A leucine near the end of the target's last helix sat at the heart of this site. The starting nanobody surrounded it with two CDR3 phenylalanines and a framework leucine, while a tyrosine hydrogen-bonded to its backbone.

The target was a DUF3791 domain-containing protein from Bacteroidales: MCKLTKIERFQLFCLESFKNAADIKASAAFQLFKQTAVFDYLANGYEVLHTQGKNFIIADIKDYILQRK

The nanobody began as: QVQLQESGGGLVQAGGSLRLSCAASGNTFSIDGVGWYRQAPGKERELVASIPSGGSTGYADSVKGRFTISRDNAKNTVYLQMNSLKPEDTAVYYCAAFVIRNPDDDSIDLGNIFYWGQGTQVTVSS

Structure prediction before any mutation:
Amino acid sequence: MCKLTKIERFQLFCLESFKNAADIKASAAFQLFKQTAVFDYLANGYEVLHTQGKNFIIADIKDYILQRK
Amino acid sequence: QVQLQESGGGLVQAGGSLRLSCAASGNTFSIDGVGWYRQAPGKERELVASIPSGGSTGYADSVKGRFTISRDNAKNTVYLQMNSLKPEDTAVYYCAAFVIRNPDDDSIDLGNIFYWGQGTQVTVSS
């Protein structure tokens, strides 16, 4: 609890933002991110993605979900 | 629920063009993204073009510059314009849409948020 890396804080920010934009429960958003490997995608892309606006990141996650299908 | 119907497939000579249509009906205002996928015999299905809600279009490297995905909101239809077709583009093309928020089901699983068309065959002859 007392230490989160900057990447972990970014992953949580993206999860919360996506959950709110999609209007779903936190557990459902977490399951979706887990099934589609979005957490790894966000970590690997941190240096570029963390500089982007919230709406861009949400759309980019949706595009990544399409790629994972 | 969303229903998808593809059309526009067929036989075309190499170098030719086709336009595929994906007509959506049902609860279409909740769609979070649409993709065109293709599957050739003996190959895995691949995403060739995408249009996420609120975002820019995307393309597989193999089709960049030749294929264009577009959307007509008035007709609830997504198009795939395919130019400079090659024999390796031969495949069954599927459109798919995903809807994250489903008021009829509170659980999320990839199998129940994606809706697929039946597919349309594209054959490119030399």
């Amino acid at each position: 609890m007392c230490k989160l890396t900057k990447i972990e804080r970014f992953q949580l920010f993206c999860l919360e933002s996506f959950k709110n934009a999609a209007d779903i429960k936190a557990s459902a958003a977490f399951q979706l991110f887990k099934q589609t490997a979005v957490f790894d995608y966000l970590a690997n892309g941190y240096e570029v993605l963390h500089t982007q606006g919230k709406n861009f990141i949400i759309a980019d996650i949706k595009d990544y979900i399409l790629q994972r299908k | 629920q969303v229903q998808l119907q593809e059309s526009g497939g067929g036989l075309v000579q190499a170098g030719g063009s086709l336009r595929l249509s994906c007509a959506a009906s049902g609860n279409t205002f909740s769609i979070d993204g649409v993709g065109w996928y293709r599957q050739a015999p003996g190959k895995e299905r691949e995403l060739v073009a995408s249009i996420p809600s609120g975002g820019s279009t995307g393309y597989a490297d193999s089709v960049k510059g030749r294929f264009t995905i577009s959307r007509d909101n008035a007709k609830n239809t997504v198009y795939l314009q395919m130019n400079s077709l090659k024999p390796e583009d031969t495949a069954v093309y599927y459109c798919a849409a995903f809807v994250i928020r489903n008021p009829d089901d509170d659980s999320i699983d990839l199998g129940n948020i994606f809706y697929w068309g039946q597919g349309t065959q594209v054959t490119v002859s030399s």

All structures and binding changes here were predicted by computer, with nothing measured at the bench. Numbering runs sequentially along each chain and follows no antibody scheme. Every swap was made in the nanobody, on the best design so far, called the parent sequence.

## Trial 1: L110D

The CDR3 swap L110D sharply decreased predicted affinity. Leu110 had rested against the target's Gln35 and Thr36, with a backbone hydrogen bond to Gln35, and the variant could not be placed reliably. Aspartate probably brought a charge where a nonpolar side chain fitted better.

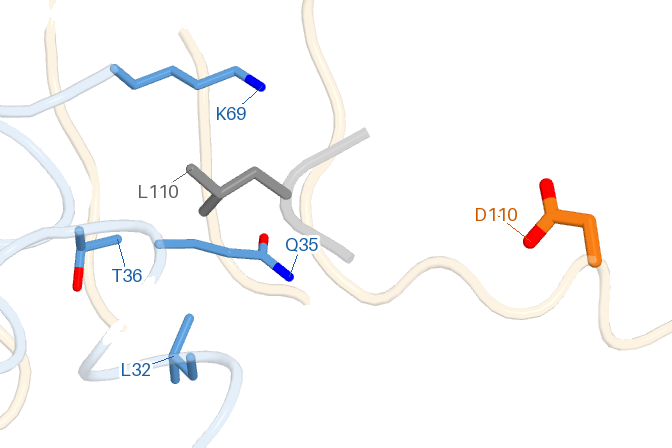
L110D is overlaid on the parent's pose, with the old side chain gray, the new one orange, and target Leu32, Gln35, Thr36 and Lys69 blue. Each close-up shows one of several predicted models, with close polar atoms joined by dashes; some don't hold up in repeat predictions, and the text doesn't count them.

## Trial 2: F98L

Predicted affinity increased with F98L, and this CDR3 variant became the parent sequence. Leucine touched the target's Lys62, Ile65 and Leu66, just as phenylalanine had, so the patch did not seem to need an aromatic ring. The binder's Ile108 also gained a backbone hydrogen bond to target Gln35, suggesting that the loop had settled differently.

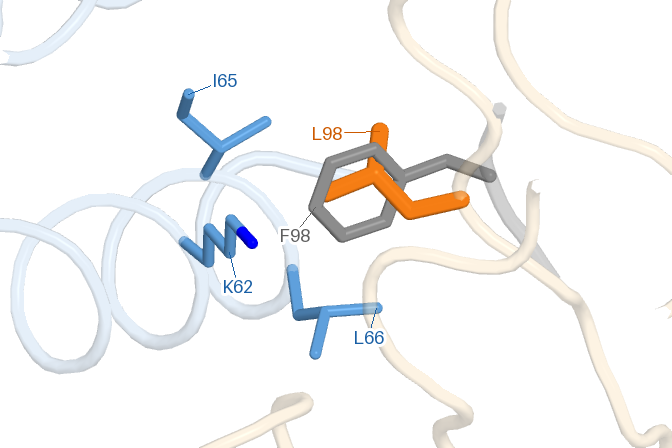
F98L is shown beside target Lys62, Ile65 and Leu66.

## Trial 3: S53Q+L98F+N102E+I108F

Together, S53Q+L98F+N102E+I108F increased predicted affinity, and all four swaps were carried forward. In CDR2, Gln53 kept serine's hydrogen bond to target Lys62, while the restored Phe98 kept leucine's partners.

More changed further along CDR3. Asn102 had made no lasting contact, but Glu102 lay against the target's Ile24 and Lys25 and hydrogen-bonded to the Lys25 backbone. Phe108 retained isoleucine's contacts with target Ala28 and Leu32 and its backbone hydrogen bond, adding packing against Gln31 and Gln35.

Elsewhere, the binder's Leu47 picked up target Leu66 and its Ile100 picked up Ala22, while its Arg101 lost contact with Ile24 and both a salt bridge and a hydrogen bond to Asp23. The longer reach at 102 and 108 may have outweighed those losses, but no single swap could be credited.

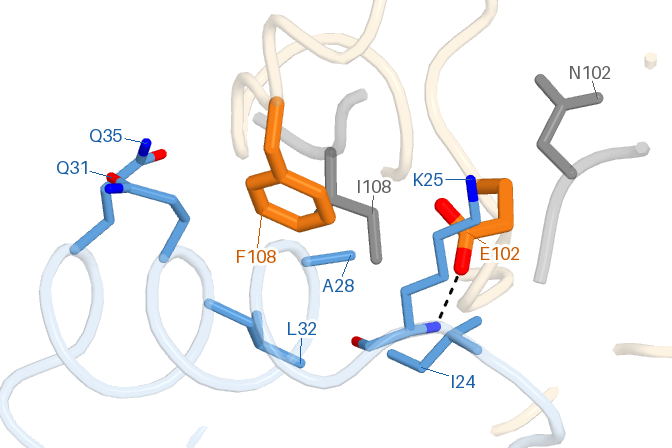
I108F and N102E appear with target Ile24, Lys25, Ala28, Gln31, Leu32 and Gln35.

## Trial 4: F114Y

F114Y caused a large decrease in predicted affinity. Phe114, late in CDR3, had nestled against the target's Ile65, Leu66 and Lys69, but tyrosine gave no dependable complex. Its extra hydroxyl may have been costly to bury on this largely nonpolar surface.

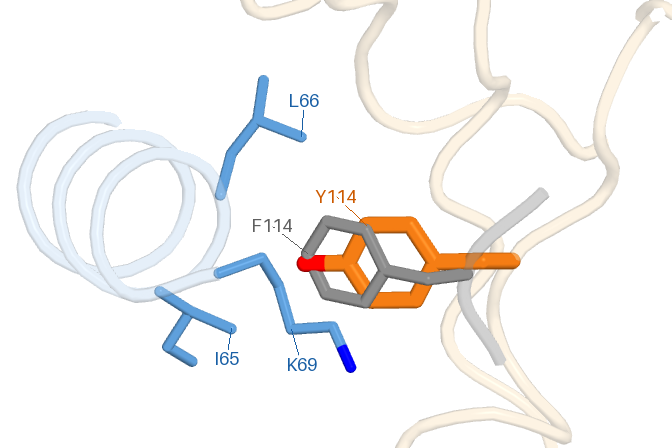
F114Y is shown with target Ile65, Leu66 and Lys69.

## Trial 5: G33M

With G33M in CDR1, predicted affinity fell steeply. Gly33 had only grazed target Leu66, and the variant's position on the target was uncertain. A glycine with little contact can still sit in a tight space, and methionine may not have fitted.

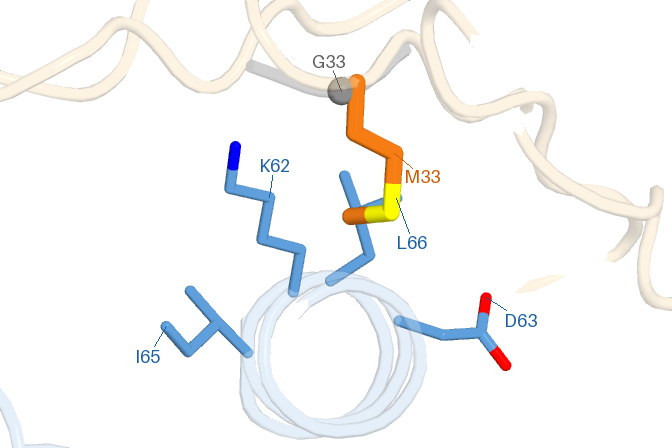
G33M is overlaid on the parent's pose near target Lys62, Asp63, Ile65 and Leu66.

## Trial 6: F108P

F108P greatly decreased predicted affinity, leaving no convincing binding mode. Phe108 had covered the target's Ala28, Gln31, Leu32 and Gln35, with a backbone hydrogen bond to Gln35. Proline offers less surface, restricts the backbone and lacks an amide hydrogen, so it could have disrupted both packing and bonding.

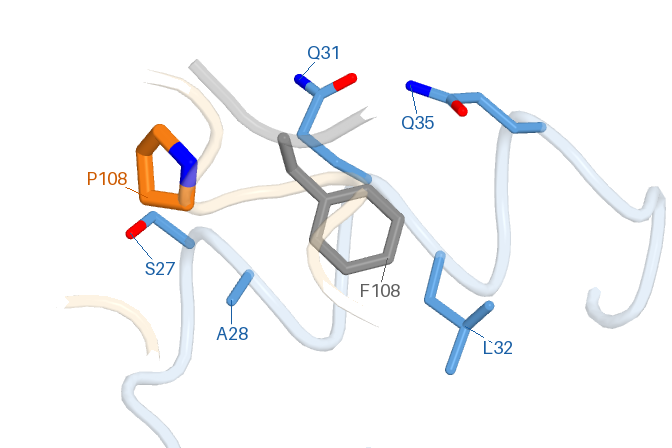
F108P is overlaid on the parent's pose beside target Ala28, Gln31, Leu32 and Gln35.

## Trial 7: Q53S+F98A+E102N+F114V

Predicted affinity dropped heavily after Q53S+F98A+E102N+F114V, and no reliable complex emerged. Positions 53 and 102, which had contacted target Lys62 and the Ile24–Lys25 loop respectively, returned to their starting residues. Both phenylalanines over target Ile65 and Leu66 shrank. Lost hydrophobic coverage was a plausible cause, though the swaps were not separated.

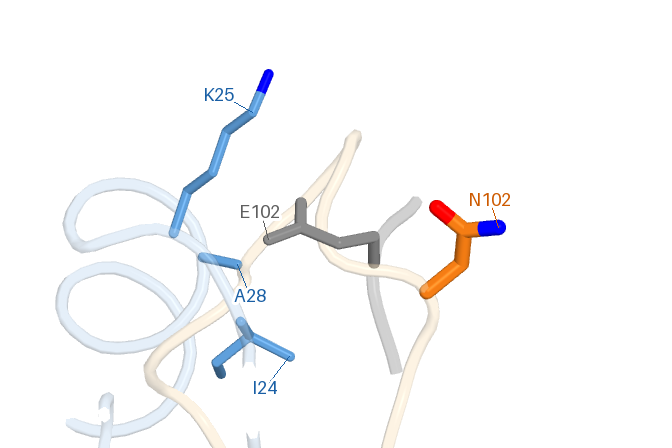
E102N is overlaid on the parent's pose with target Ile24, Lys25 and Ala28.

## Trial 8: G54I

In CDR2, G54I brought a steep decrease in predicted affinity. Gly54 had just brushed target Ala59, so lost contacts hardly explained why the variant docked uncertainly. The loop may have needed a backbone shape that is easy for glycine and strained for isoleucine.

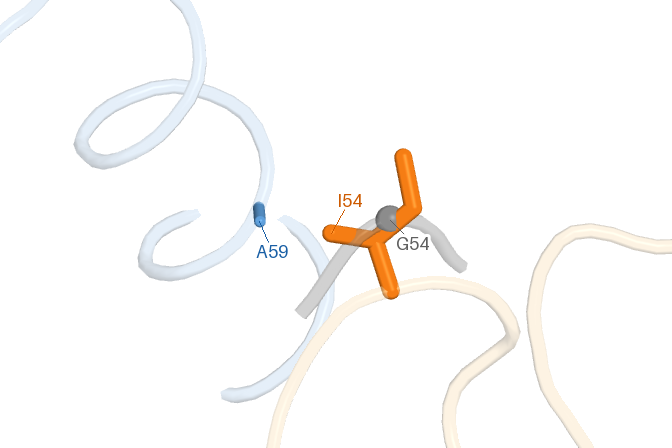
G54I appears next to target Ala59.

## Trial 9: V34L

V34L lowered predicted affinity sharply. Val34 in CDR1 had made only marginal contact with target Leu66, and the leucine variant had no clear placement. The contacts did not explain this, although leucine might have disturbed the nanobody's own packing.

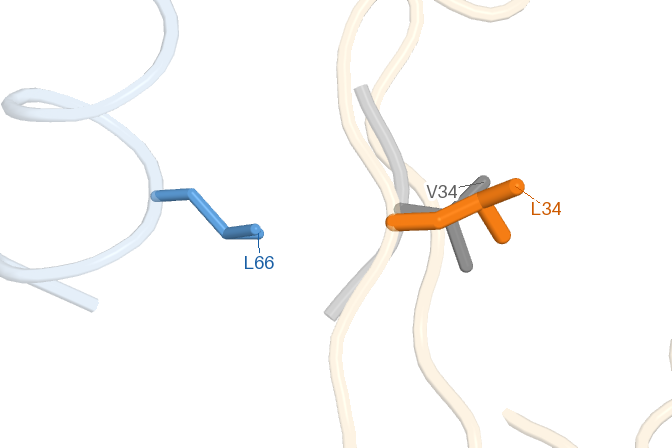
V34L is shown with target Leu66.

## Trial 10: P52K

A large decrease in predicted affinity followed P52K. Pro52 in CDR2 had leaned on the target's Lys62 and Asp63, whereas lysine yielded no trustworthy arrangement. Replacing a compact, rigid ring with a long, positive side chain beside Lys62 probably hurt both shape and charge matching.

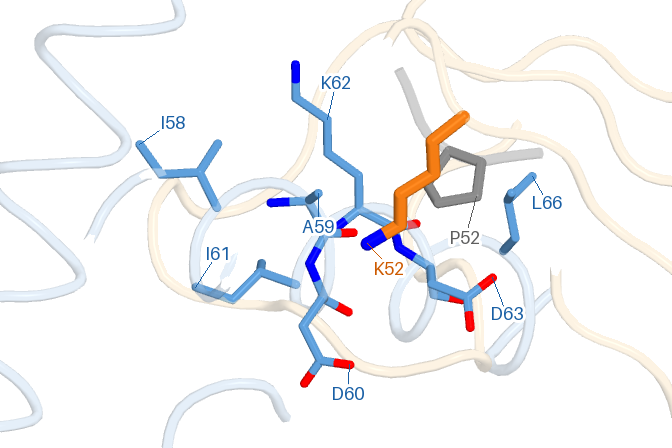
P52K is overlaid on the parent's pose near target residues including Ala59, Lys62, Asp63 and Leu66.

## Trial 11: G55W

Predicted affinity was far lower with G55W. Gly55 in CDR2 had scarcely reached target Ala59, and the variant's docking was unresolved. Tryptophan may have crowded the target helix or distorted the binder's loop.

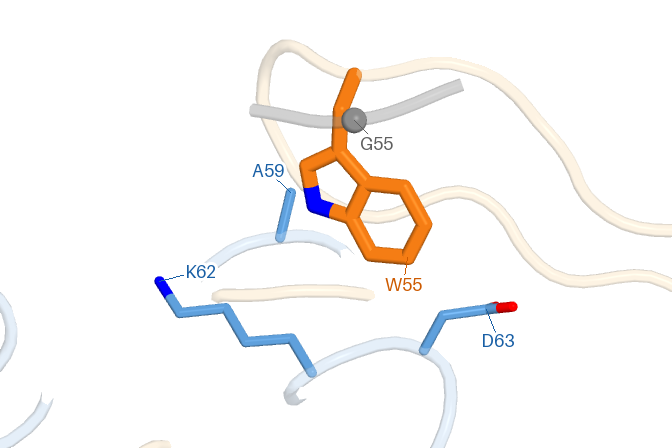
G55W is overlaid on the parent's pose beside target Ala59, Lys62 and Asp63.

## Trial 12: G33A+E102A+F108P+L110V

The combination G33A+E102A+F108P+L110V strongly decreased predicted affinity and gave no credible complex. In the parent sequence, Gly33 had skimmed target Leu66, Glu102 had met Ile24 and Lys25, and Phe108 and Leu110 had lined the helix around Gln35. F108P had been very damaging alone and could have accounted for the result, so the other swaps could not be judged.

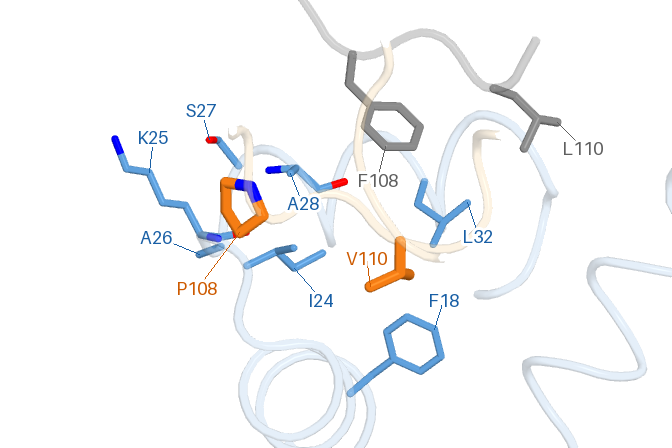
L110V and F108P are overlaid on the parent's pose, with target residues including Phe18, Ile24, Ala28 and Leu32.

## Trial 13: F98Y

F98Y cut predicted affinity severely. Phe98 had pressed against the target's Lys62, Ile65 and Leu66, but the tyrosine variant could not be positioned with confidence. Since leucine and phenylalanine both fitted here, the hydroxyl's polarity or added length was the likely problem.

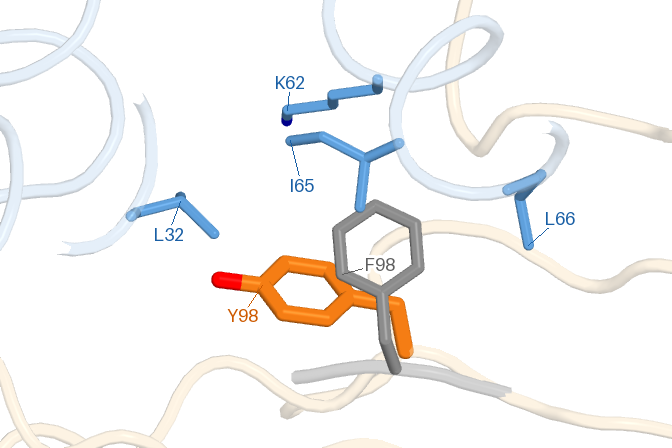
F98Y is overlaid on the parent's pose with target Leu32, Lys62, Ile65 and Leu66.

## Trial 14: L110V

On its own, L110V increased predicted affinity and entered the parent sequence. Leucine had touched the target's Gln35, Thr36 and Lys69. Valine sat against Leu32 and Thr36 and kept the backbone hydrogen bond to Gln35, although the binder's Phe108 stopped packing against that glutamine. The shorter nonpolar side chain seemed to fit this helix more snugly, a benefit that could not be seen among the swaps of trial 12.

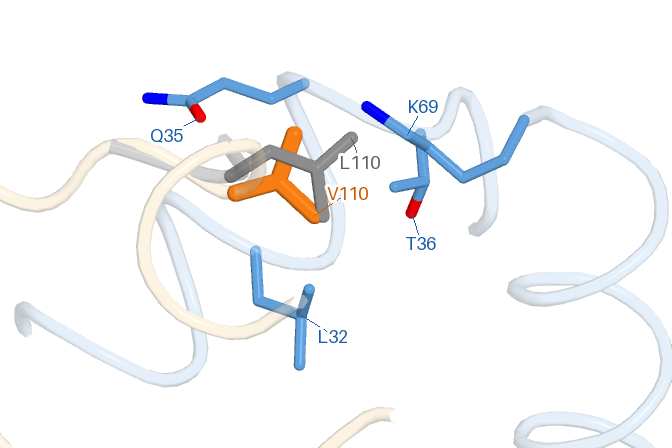
L110V is shown with target Leu32, Gln35, Thr36 and Lys69.

## Trial 15: I100F

With I100F, predicted affinity decreased drastically. Ile100 in CDR3 had tucked among the target's Phe18, Ala22, Ile24 and Leu32, and phenylalanine left the binding mode undefined. Both side chains are hydrophobic, so the ring was probably too large or too flat for the space.

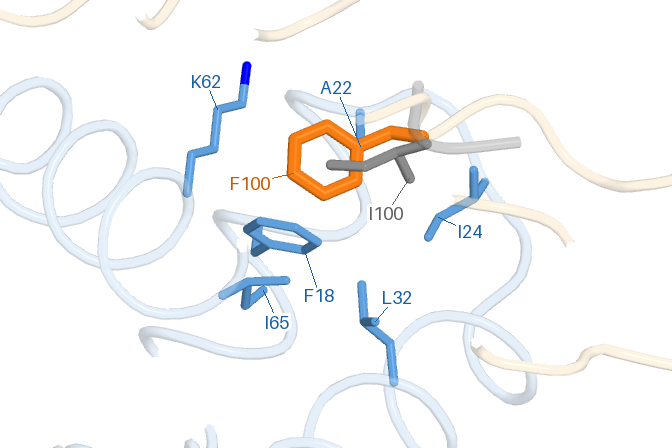
I100F appears among target Phe18, Ala22, Ile24, Leu32, Lys62 and Ile65.

## Trial 16: D109W

D109W produced a large drop in predicted affinity. Asp109 had made only glancing contact with target Gln35, which offered little explanation for the variant's uncertain placement. Tryptophan might have reshaped CDR3, displacing the neighbouring Phe108 and Val110.

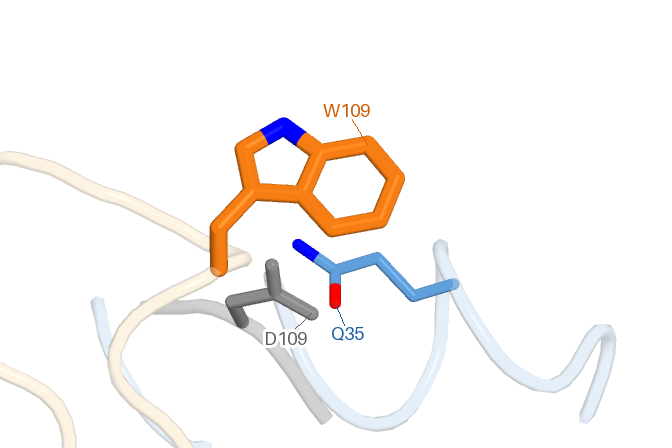
D109W is overlaid on the parent's pose next to target Gln35.

## Trial 17: F114Q

Predicted affinity plunged with F114Q. The ring had lain against the target's Ile65, Leu66 and Lys69, and glutamine supported no reliable complex. Taken with the tyrosine result, this suggested that the position favored a fully nonpolar side chain.

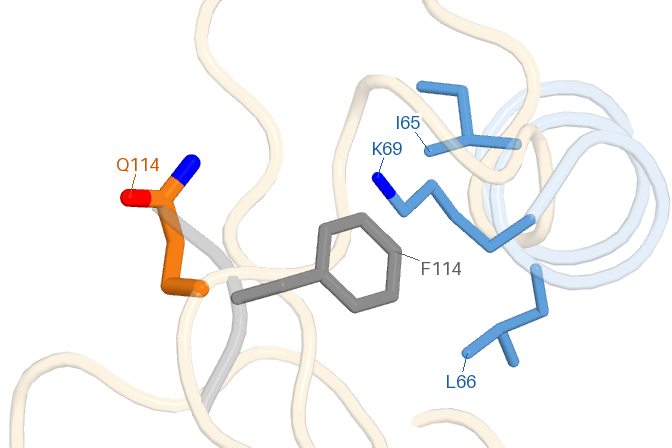
F114Q is overlaid on the parent's pose beside target Ile65, Leu66 and Lys69.

## Trial 18: I51V

I51V left predicted affinity essentially unchanged and was not kept. Isoleucine and valine at this CDR2 position both lay at the fringe of target Leu66, so trimming one carbon apparently mattered little.

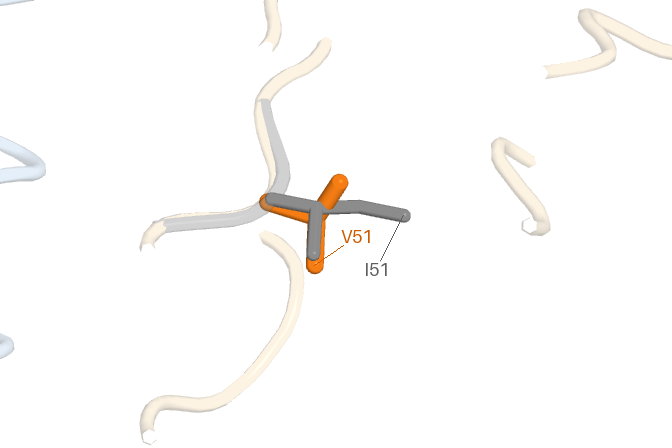
I51V is shown with no target residue near enough to draw.

## What the predictions favored

The best design came from trial 14 and differed from the start by S53Q+N102E+I108F+L110V. Its predicted affinity was far higher than the starting nanobody's, and its interface was modelled with confidence.

Its sequence was: QVQLQESGGGLVQAGGSLRLSCAASGNTFSIDGVGWYRQAPGKERELVASIPQGGSTGYADSVKGRFTISRDNAKNTVYLQMNSLKPEDTAVYYCAAFVIREPDDDSFDVGNIFYWGQGTQVTVSS

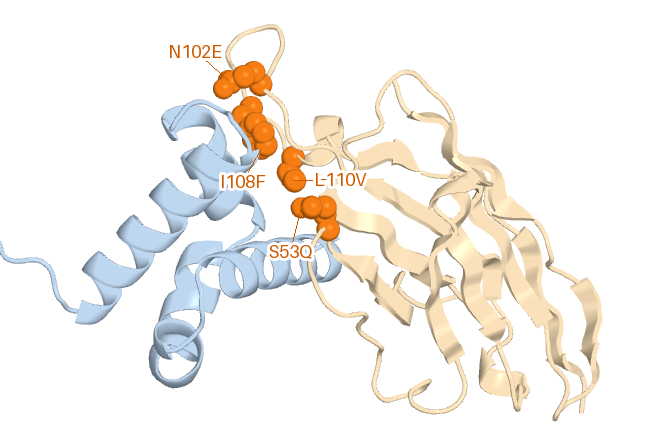
The final complex is shown with the target pale blue, the binder pale orange, and side chains that differ from the start as orange spheres.

The predictions favored a CDR3 with closely fitted hydrophobic side chains. Binder positions 98 and 114 covered the target's Ile65 and Leu66, with phenylalanine preferred at 114 and either leucine or phenylalanine fitting at 98. Leucine did better in their only direct comparison, but was not retried in the final background. The binder's Ile100, Phe108 and Val110 gathered around target Leu32, the last two also making backbone hydrogen bonds to Gln35.

Polar contacts framed that core. The binder's Asp32 formed a salt bridge with target Lys62, and its Gln53, Ser50 and Glu102 hydrogen-bonded to Lys62, Asp63 and the Lys25 backbone, respectively. Framework residues Tyr37, Arg45, Leu47 and Trp116 held the target's C-terminal end. None of these positions was tested alone.

The predictions argued against polar groups at binder positions 98 and 114, a negative charge at 110, a bulky ring at 100, proline at 108 and lysine at 52. They also disfavored larger replacements for Gly33, Val34, Gly54, Gly55 and Asp109, even though those residues made little contact with the target.